# A nanobody against PqqD, mutation by mutation

The target is the pyrroloquinoline quinone biosynthesis peptide chaperone PqqD, from a Deltaproteobacteria bacterium: MIPATGKPSLAPKARLRFDRISGGDMLLYPERGLALNGTAASILKLCDGDRTVEGIVGELHREYLDRTDDDVRHEVSEFLEDLLKRGLLRVLG

The starting nanobody is: QVKLEESGGGSVQTGGSLRLTCAASGRTSSINAMGWFRQAPGKEREFVSGINWERTILGYADSVKGRFTISRDNAKNTVDLQMNSLKPEDTAIYYCAASVKKYGSSDEEDWDYWGQGTQVTVSS

Modelled complex:
């Protein structure tokens, strides 16, 4: 479980890029890429190693005013944990 | 759960065209990426192409670039593969796949649901 006070950032091998050929946001790592949906891209743009998970949830909740805070928190946590398992994310603090 | 049903397979001559369609049913609101893999006789199953909800294309296998086009209809929960300039090497069972992750990739392990496959046969 990633704590609410953790500060996620992309693993050194991974980077976020908008790719004009594919037409969307990609999470790129050696010889591989993940095509991100809009929610995933929004989450990763906030993973700067300085924002906490709590802070990311708060910023996204302002963008998704029709969602509850608990819904946003669940989506963020589930996605970040999946990327952590894949070695595409690291958590500071 | 999600169920995937392929259609549009069959036999054509070299240079011909086919259009495959995959329709998703069940818990379709959770589907993000849909795509196609294929397995030729004696070969491992390989990624052909994929496309996510926002219509970002996950890529095309090098062997099909310029000849195959993926598209999707989000209202109908379908994904299509238009296959042009078909070659005997395109002969395979084509499998529809879907992912409920917030991302899609060319890796088989990232796909959660699979159709039963449809045969495409390209003769000389």
């Amino acid at each position: 479980m990633i704590p609410a006070t953790g500060k996620p950032s992309l693993a050194p091998k991974a980077r976020l890029r908008f790719d004009r050929i594919s037409g969307g946001d990609m999470l790129l790592y050696p010889e591989r890429g993940l095509a991100l949906n809009g929610t995933a891209a929004s989450i990763l743009k906030l993973c700067d190693g300085d924002r906490t998970v709590e802070g990311i949830v708060g910023e996204l909740h302002r963008e998704y005013l029709d969602r509850t805070d608990d819904d946003v928190r669940h989506e963020v946590s589930e996605f970040l944990e999946d990327l952590l398992k894949r070695g595409l994310l690291r958590v500071l603090g | 759960q999600v169920k995937l049903e392929e259609s549009g397979g069959g036999s054509v001559q070299t240079g011909g065209s086919l259009r495959l369609t995959c329709a998703a049913s069940g818990r379709t609101s959770s589907i993000n990426a849909m795509g196609w893999f294929r397995q030729a006789p004696g070969k491992e199953r390989e990624f052909v192409s994929g496309i996510n909800w926002e219509r970002t294309i996950l890529g095309y296998a090098d062997s099909v670039k310029g000849r195959f086009t993926i598209s999707r209809d989000n209202a109908k929960n379908t994904v299509d593969l238009q296959m042009n300039s078909l070659k005997p090497e395109d002969t395979a069972i084509y499998y529809c796949a879907a992912s409920v992750k917030k991302y899609g990739s060319s890796d088989e392990e990232d796909w959660d649901y699979w159709g039963q496959g449809t045969q495409v046969t390209v003769s000389s």

The site spans target strand residues G23, G24 and R32 to L36, loop residues S22 and N37, and helical residues G38, A40, E75, F79, D82 and R86. Numbering is sequential along each chain, with no antibody scheme. All structures and outcomes are model predictions, so experiments might disagree. Each trial mutates the running best and is compared with it.

## The loops around target N37

Is N32G+K102Y favourable for binding?

Prediction: no, highly unfavourable. Binder N32, in CDR1, grazes target N37, while K102, in CDR3, pairs backbones with N37 and rests against T39, E75 and F79. The variant has no reliable pose, and either mutation could be responsible.

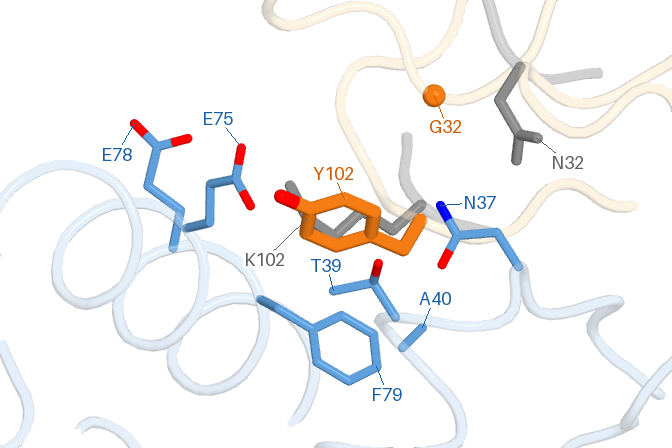
N32G+K102Y near target N37, E75 and F79, with old side chains in grey, new ones in orange and target residues in blue. Only one of the repeated predictions is pictured each time, with dashes for its possible hydrogen bonds; some don't hold up in repeat predictions, and the text doesn't count them.

Is N52D+S106F deleterious to binding?

Prediction: yes, severely. Binder N52, in CDR2, hydrogen-bonds to the backbone of target L36, whereas S106, in CDR3, makes no lasting contact. The variant cannot be placed confidently. Aspartate lacks asparagine's side-chain donor, but the bulky phenylalanine could also be to blame.

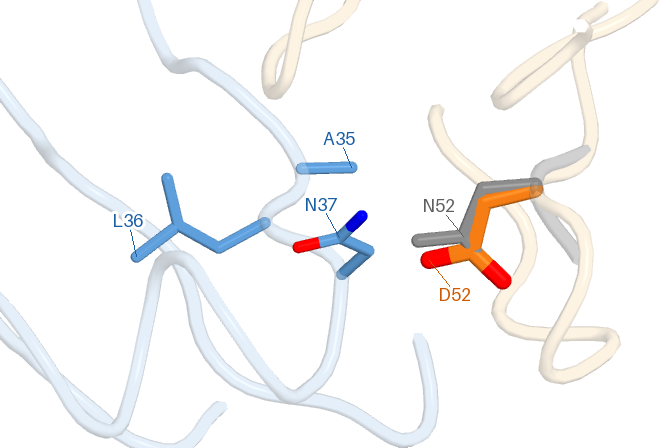
N52D beside target A35, L36 and N37, overlaid on the earlier design's pose.

What does K102R do to the strength of the complex?

Prediction: it weakens it. Arginine keeps the backbone bond to target N37, loses T39 and forms salt bridges with E75 and E78, while binder Y103 gains contact with L36. Charge pairing may not repay the cost of fitting a large, charged group beside F79.

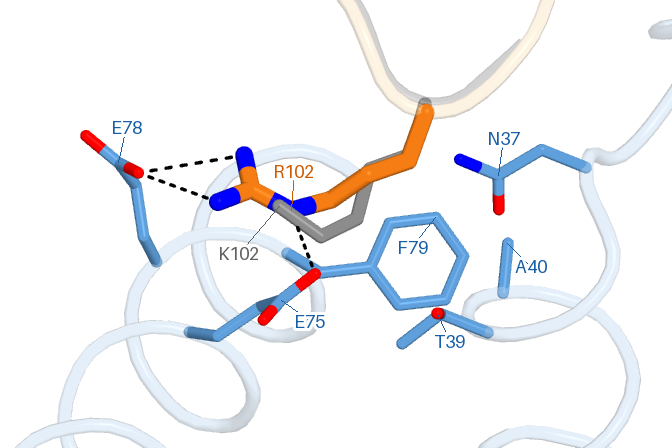
K102R among target N37, E75, E78 and F79.

## The target's strand and its flanking arginines

Does S105N+S106V favour or disfavour binding?

Prediction: it strongly disfavours binding. Binder S105, in CDR3, only brushes target G33 and L34. Asparagine there packs against L34, and the new V106 grazes R32. These added contacts do not explain the loss.

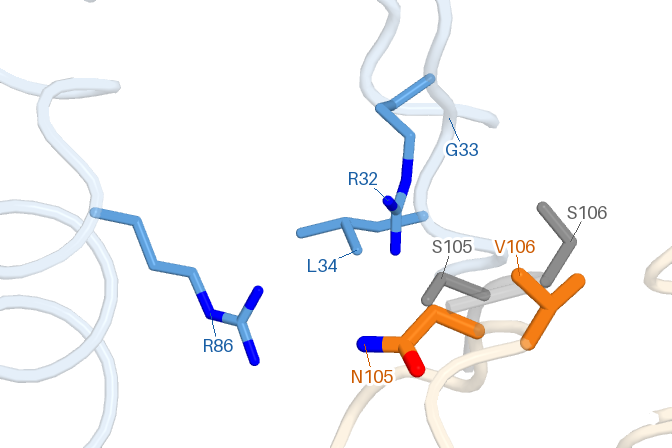
S105N+S106V near target R32, G33, L34 and R86.

Does S105D make the nanobody bind better?

Prediction: no, much worse. Aspartate packs against target L34 and forms a salt bridge with R86, and binder Y103 gains F79. Both replacements for S105 are larger than serine, so perhaps this stretch of loop needs a small residue.

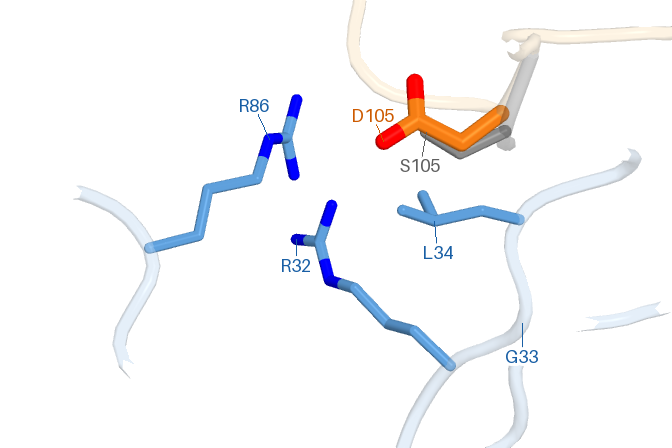
S105D near target L34 and R86.

Is the N32R variant better, worse or a tie?

Prediction: far worse. A light touch on target N37 gives way to an uncertain pose. Binder position 32 may have little room for a long, charged side chain, or asparagine may help shape CDR1.

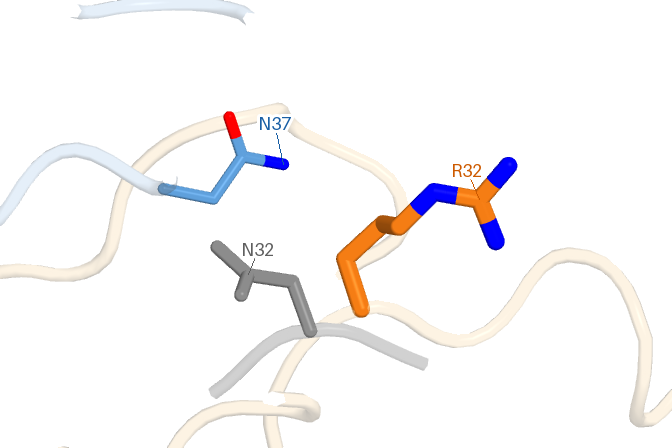
N32R beside target N37.

Is D110N a favourable change?

Prediction: no, very unfavourable. Binder D110, in CDR3, forms a salt bridge with target R86, and the variant finds no dependable pose. Asparagine is nearly the same shape but neutral, which suggests the charge matters.

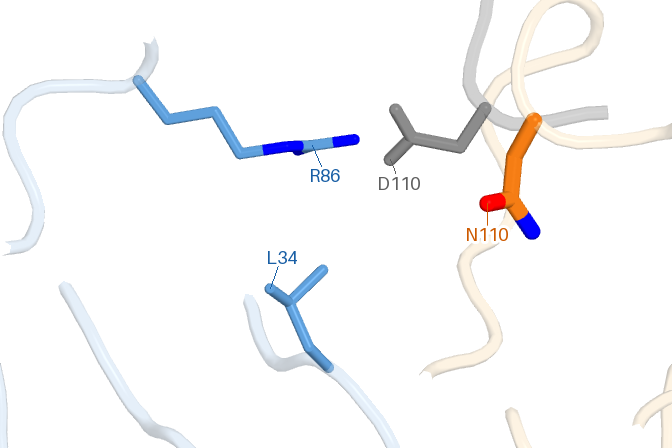
D110N near target L34 and R86.

## Both sides of the target's N37 loop

Is E54D deleterious to binding?

Prediction: yes, badly so. Binder E54, in CDR2, lies against target N37 and hydrogen-bonds to the backbone of G38. With aspartate, the placement becomes unreliable. The charge is unchanged, so the shorter side chain probably cannot reach.

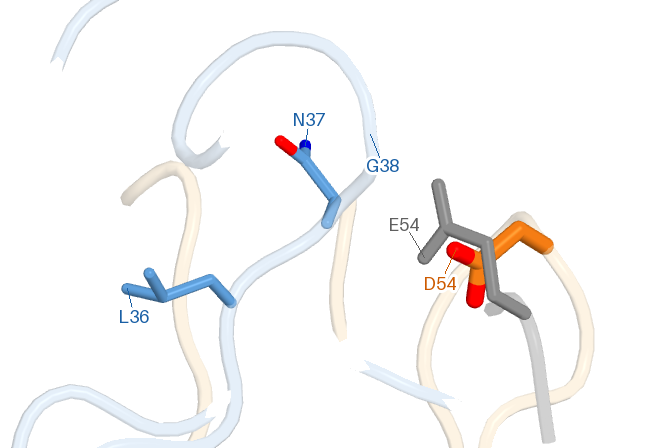
E54D beside target L36, N37 and G38.

What does K102V do to the complex?

Prediction: it strengthens it, and becomes the running best. Valine retains the backbone bond to target N37 and the packing against N37, E75 and F79, while trading T39 for A40. Binder Y103 also gains F79. Despite the acids nearby, this patch seems to prefer a compact hydrocarbon to lysine or arginine.

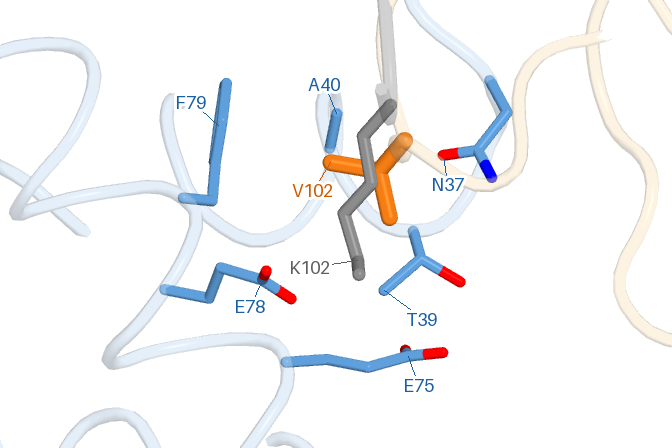
K102V among target N37, A40, E75 and F79.

Does T56L favour or disfavour binding?

Prediction: it heavily disfavours binding. Binder T56, in CDR2, nestles against target S22, G23 and G24, and the leucine variant has no trustworthy pose. Glycines let a partner come close to the backbone, so a larger side chain may not fit.

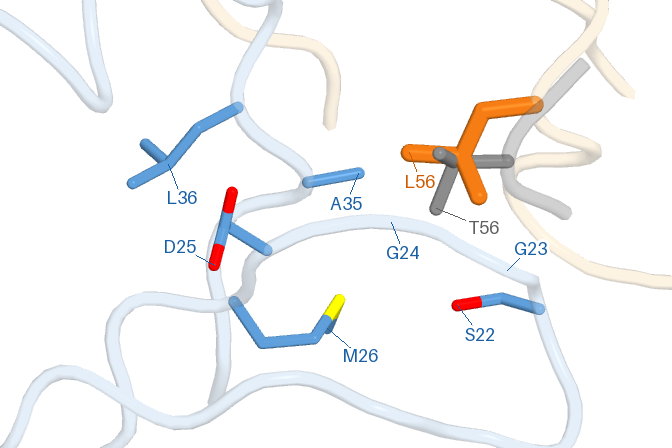
T56L against target S22, G23 and G24.

Does N32R improve binding now that V102 is in place?

Prediction: no, it is again much worse. The glancing contact between binder N32 and target N37 once more gives way to an unresolved pose. The difficulty with arginine evidently persists with either lysine or valine at binder position 102.

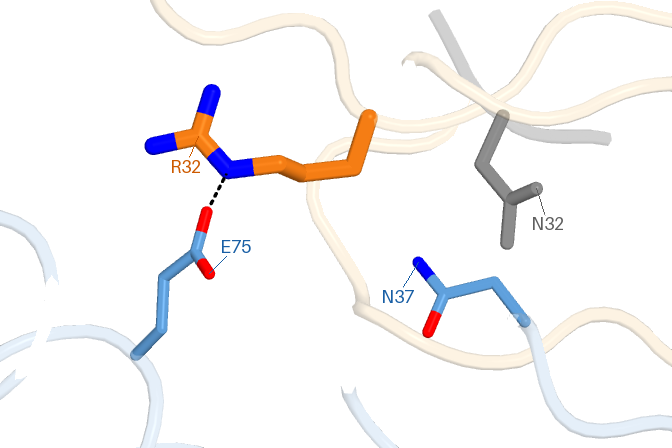
N32R near target N37 and E75.

Is the E54Y variant better, worse or a tie?

Prediction: far worse. Tyrosine replaces the carboxylate that bonds to target G38, and no convincing pose emerges. Together with E54D, this suggests the binder needs both glutamate's reach and its acidic tip.

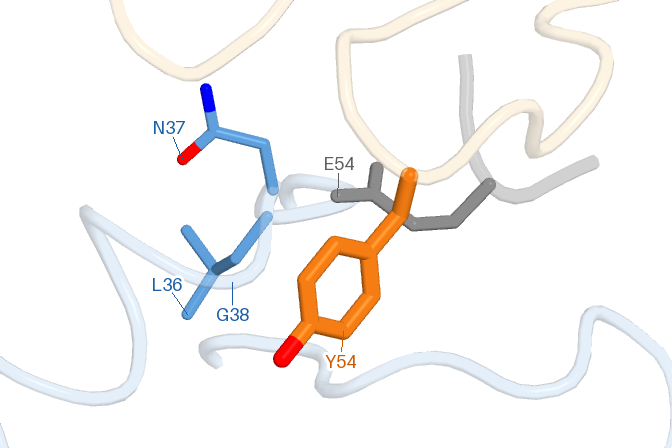
E54Y beside target L36, N37 and G38.

## The helix bearing F79 and D82

Is Y103W favourable for binding?

Prediction: no, strongly unfavourable. Binder Y103, in CDR3, packs against target L34, F79, D82 and R86, and hydrogen-bonds to D82 and R86. Tryptophan keeps the packing but loses those bonds, pointing to the tyrosine hydroxyl as the important feature.

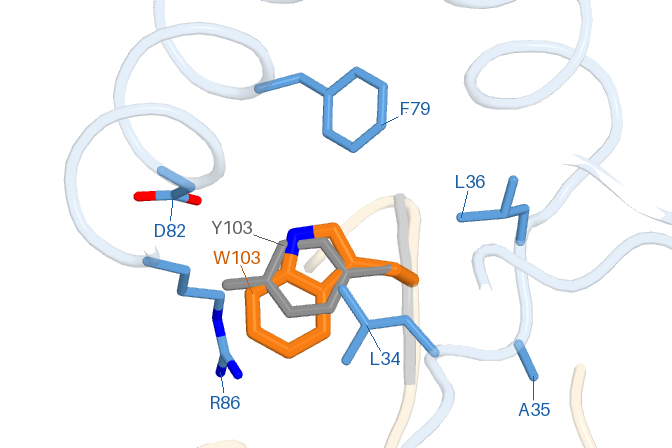
Y103W among target L34, F79, D82 and R86.

Is V102L deleterious to binding?

Prediction: no, it is roughly neutral, and valine stays. Leucine makes the same backbone bond to target N37 and touches N37, A40, E75 and F79 as before. Either aliphatic side chain seems to suit the patch.

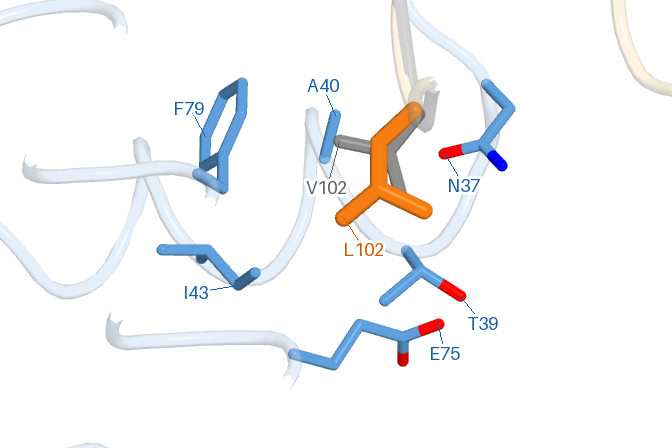
V102L among target N37, A40, E75 and F79.

What does K101D do to the complex?

Prediction: it weakens it greatly. Binder K101, in CDR3, only skims target D82, yet the variant cannot be positioned with confidence. Putting a negative charge near that acid may cause repulsion.

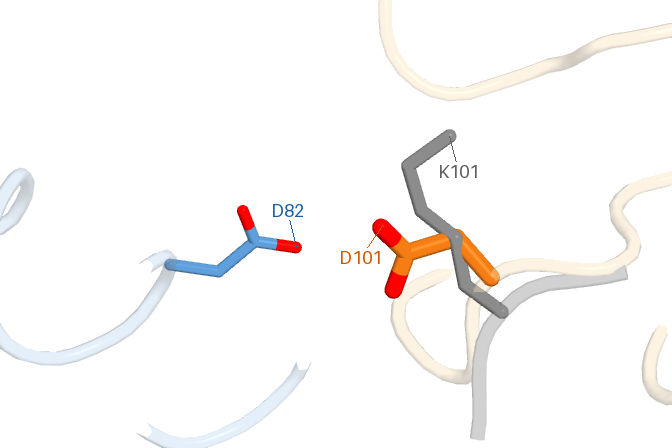
K101D near target D82, overlaid on the earlier design's pose.

## From the S22 loop along the strand

Does W53R+I57L favour or disfavour binding?

Prediction: it favours binding, and both CDR2 mutations join the running best. Neither tryptophan nor arginine at binder position 53 touches the target consistently. L57 keeps isoleucine's backbone pairing with target S22, and adds packing and further hydrogen bonding there. That could explain the gain, but neither mutation is tested alone.

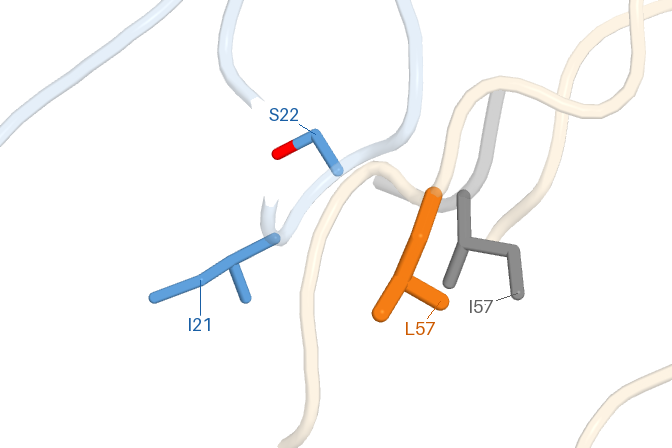
I57L beside target I21 and S22.

Does D107G make the nanobody bind better?

Prediction: no, worse. In the running best, binder D107, in CDR3, forms salt bridges with target R32 and R86. Glycine merely grazes R32. Binder E109 pairs with R32 instead, but apparently does not make up the loss.

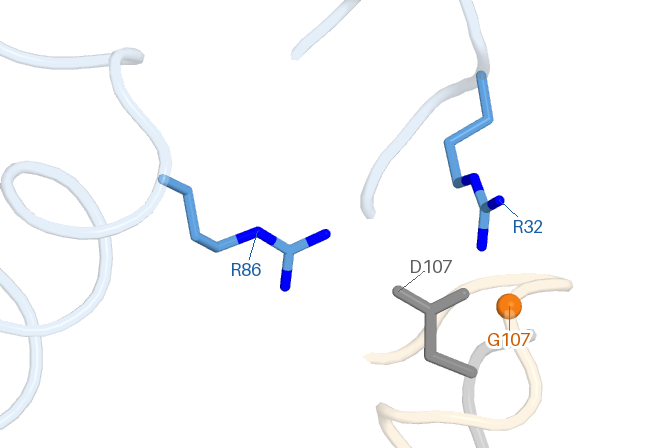
D107G near target R32 and R86.

Is the L57V+D107T variant better, worse or a tie?

Prediction: far worse. The mutations shorten the binder side chain against target S22 and remove the charge that pairs with R32 and R86, leaving no credible pose. Losing the acid fits the D107G result, though valine may contribute too.

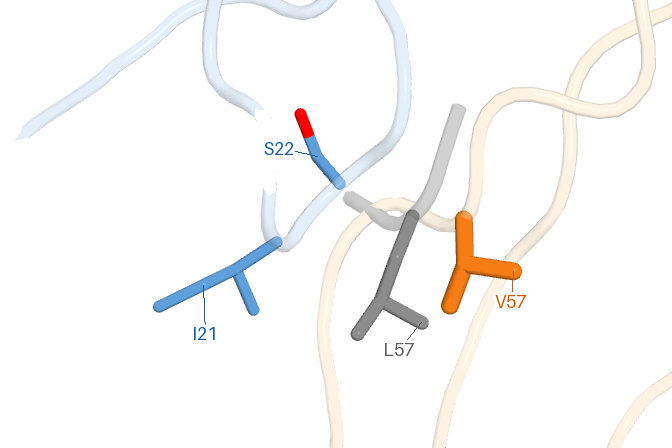
L57V beside target I21 and S22.

Is N52M a favourable change?

Prediction: yes, and it becomes the running best. The binder gives up its hydrogen bond to the backbone of target L36, and methionine packs against A35 and N37 instead. Binder L57 also loses its extra hydrogen bond to S22. Flexible, nonpolar packing appears to be worth more here than those polar contacts.

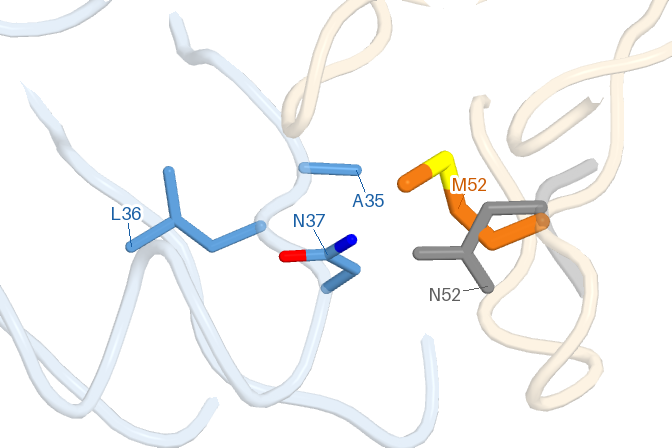
N52M against target A35, L36 and N37.

## What PqqD wants from a binder

The best design overall carries N52M+W53R+I57L+K102V. It has a confidently modelled interface and is predicted to bind far better than the start.

Its sequence is: QVKLEESGGGSVQTGGSLRLTCAASGRTSSINAMGWFRQAPGKEREFVSGIMRERTLLGYADSVKGRFTISRDNAKNTVDLQMNSLKPEDTAIYYCAASVKVYGSSDEEDWDYWGQGTQVTVSS

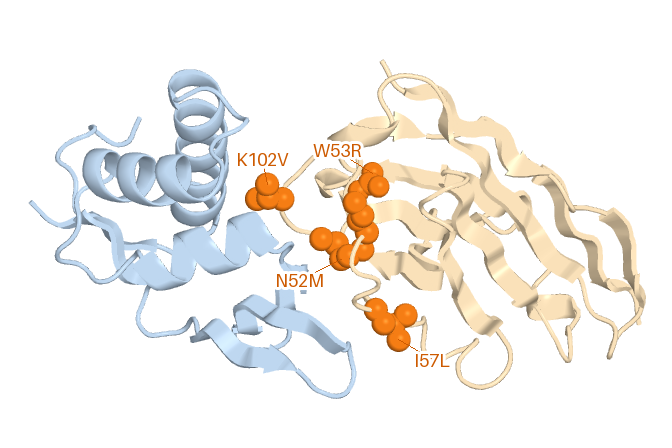
The whole final complex, with the target pale blue, the binder pale orange and side chains that differ from the start as orange spheres.

The predictions favour a binder that pairs its backbone with the target's: binder L57 with S22, V102 with N37 and G104 with A35. Around that scaffold, they favour nonpolar packing from methionine at binder position 52 and L58 against target A35, and from valine or leucine at 102 against A40 and F79. Leucine at 57 is supported only in combination with R53.

The favoured polar residues are specific. Binder Y103 supplies a ring for target L34 and F79 and a hydroxyl for D82. E54 reaches the backbone of G38, while D107 and D110 pair with R32 and R86. N32, which hydrogen-bonds to target N37 in the final model, is worth keeping.

The predictions disfavour removing those acids, enlarging binder N32, T56 or S105, placing an acid at 101 or a long basic side chain at 102, and replacing Y103 with tryptophan. A new salt bridge is not enough on its own, since K102R and S105D both gain such contacts and are predicted to bind worse.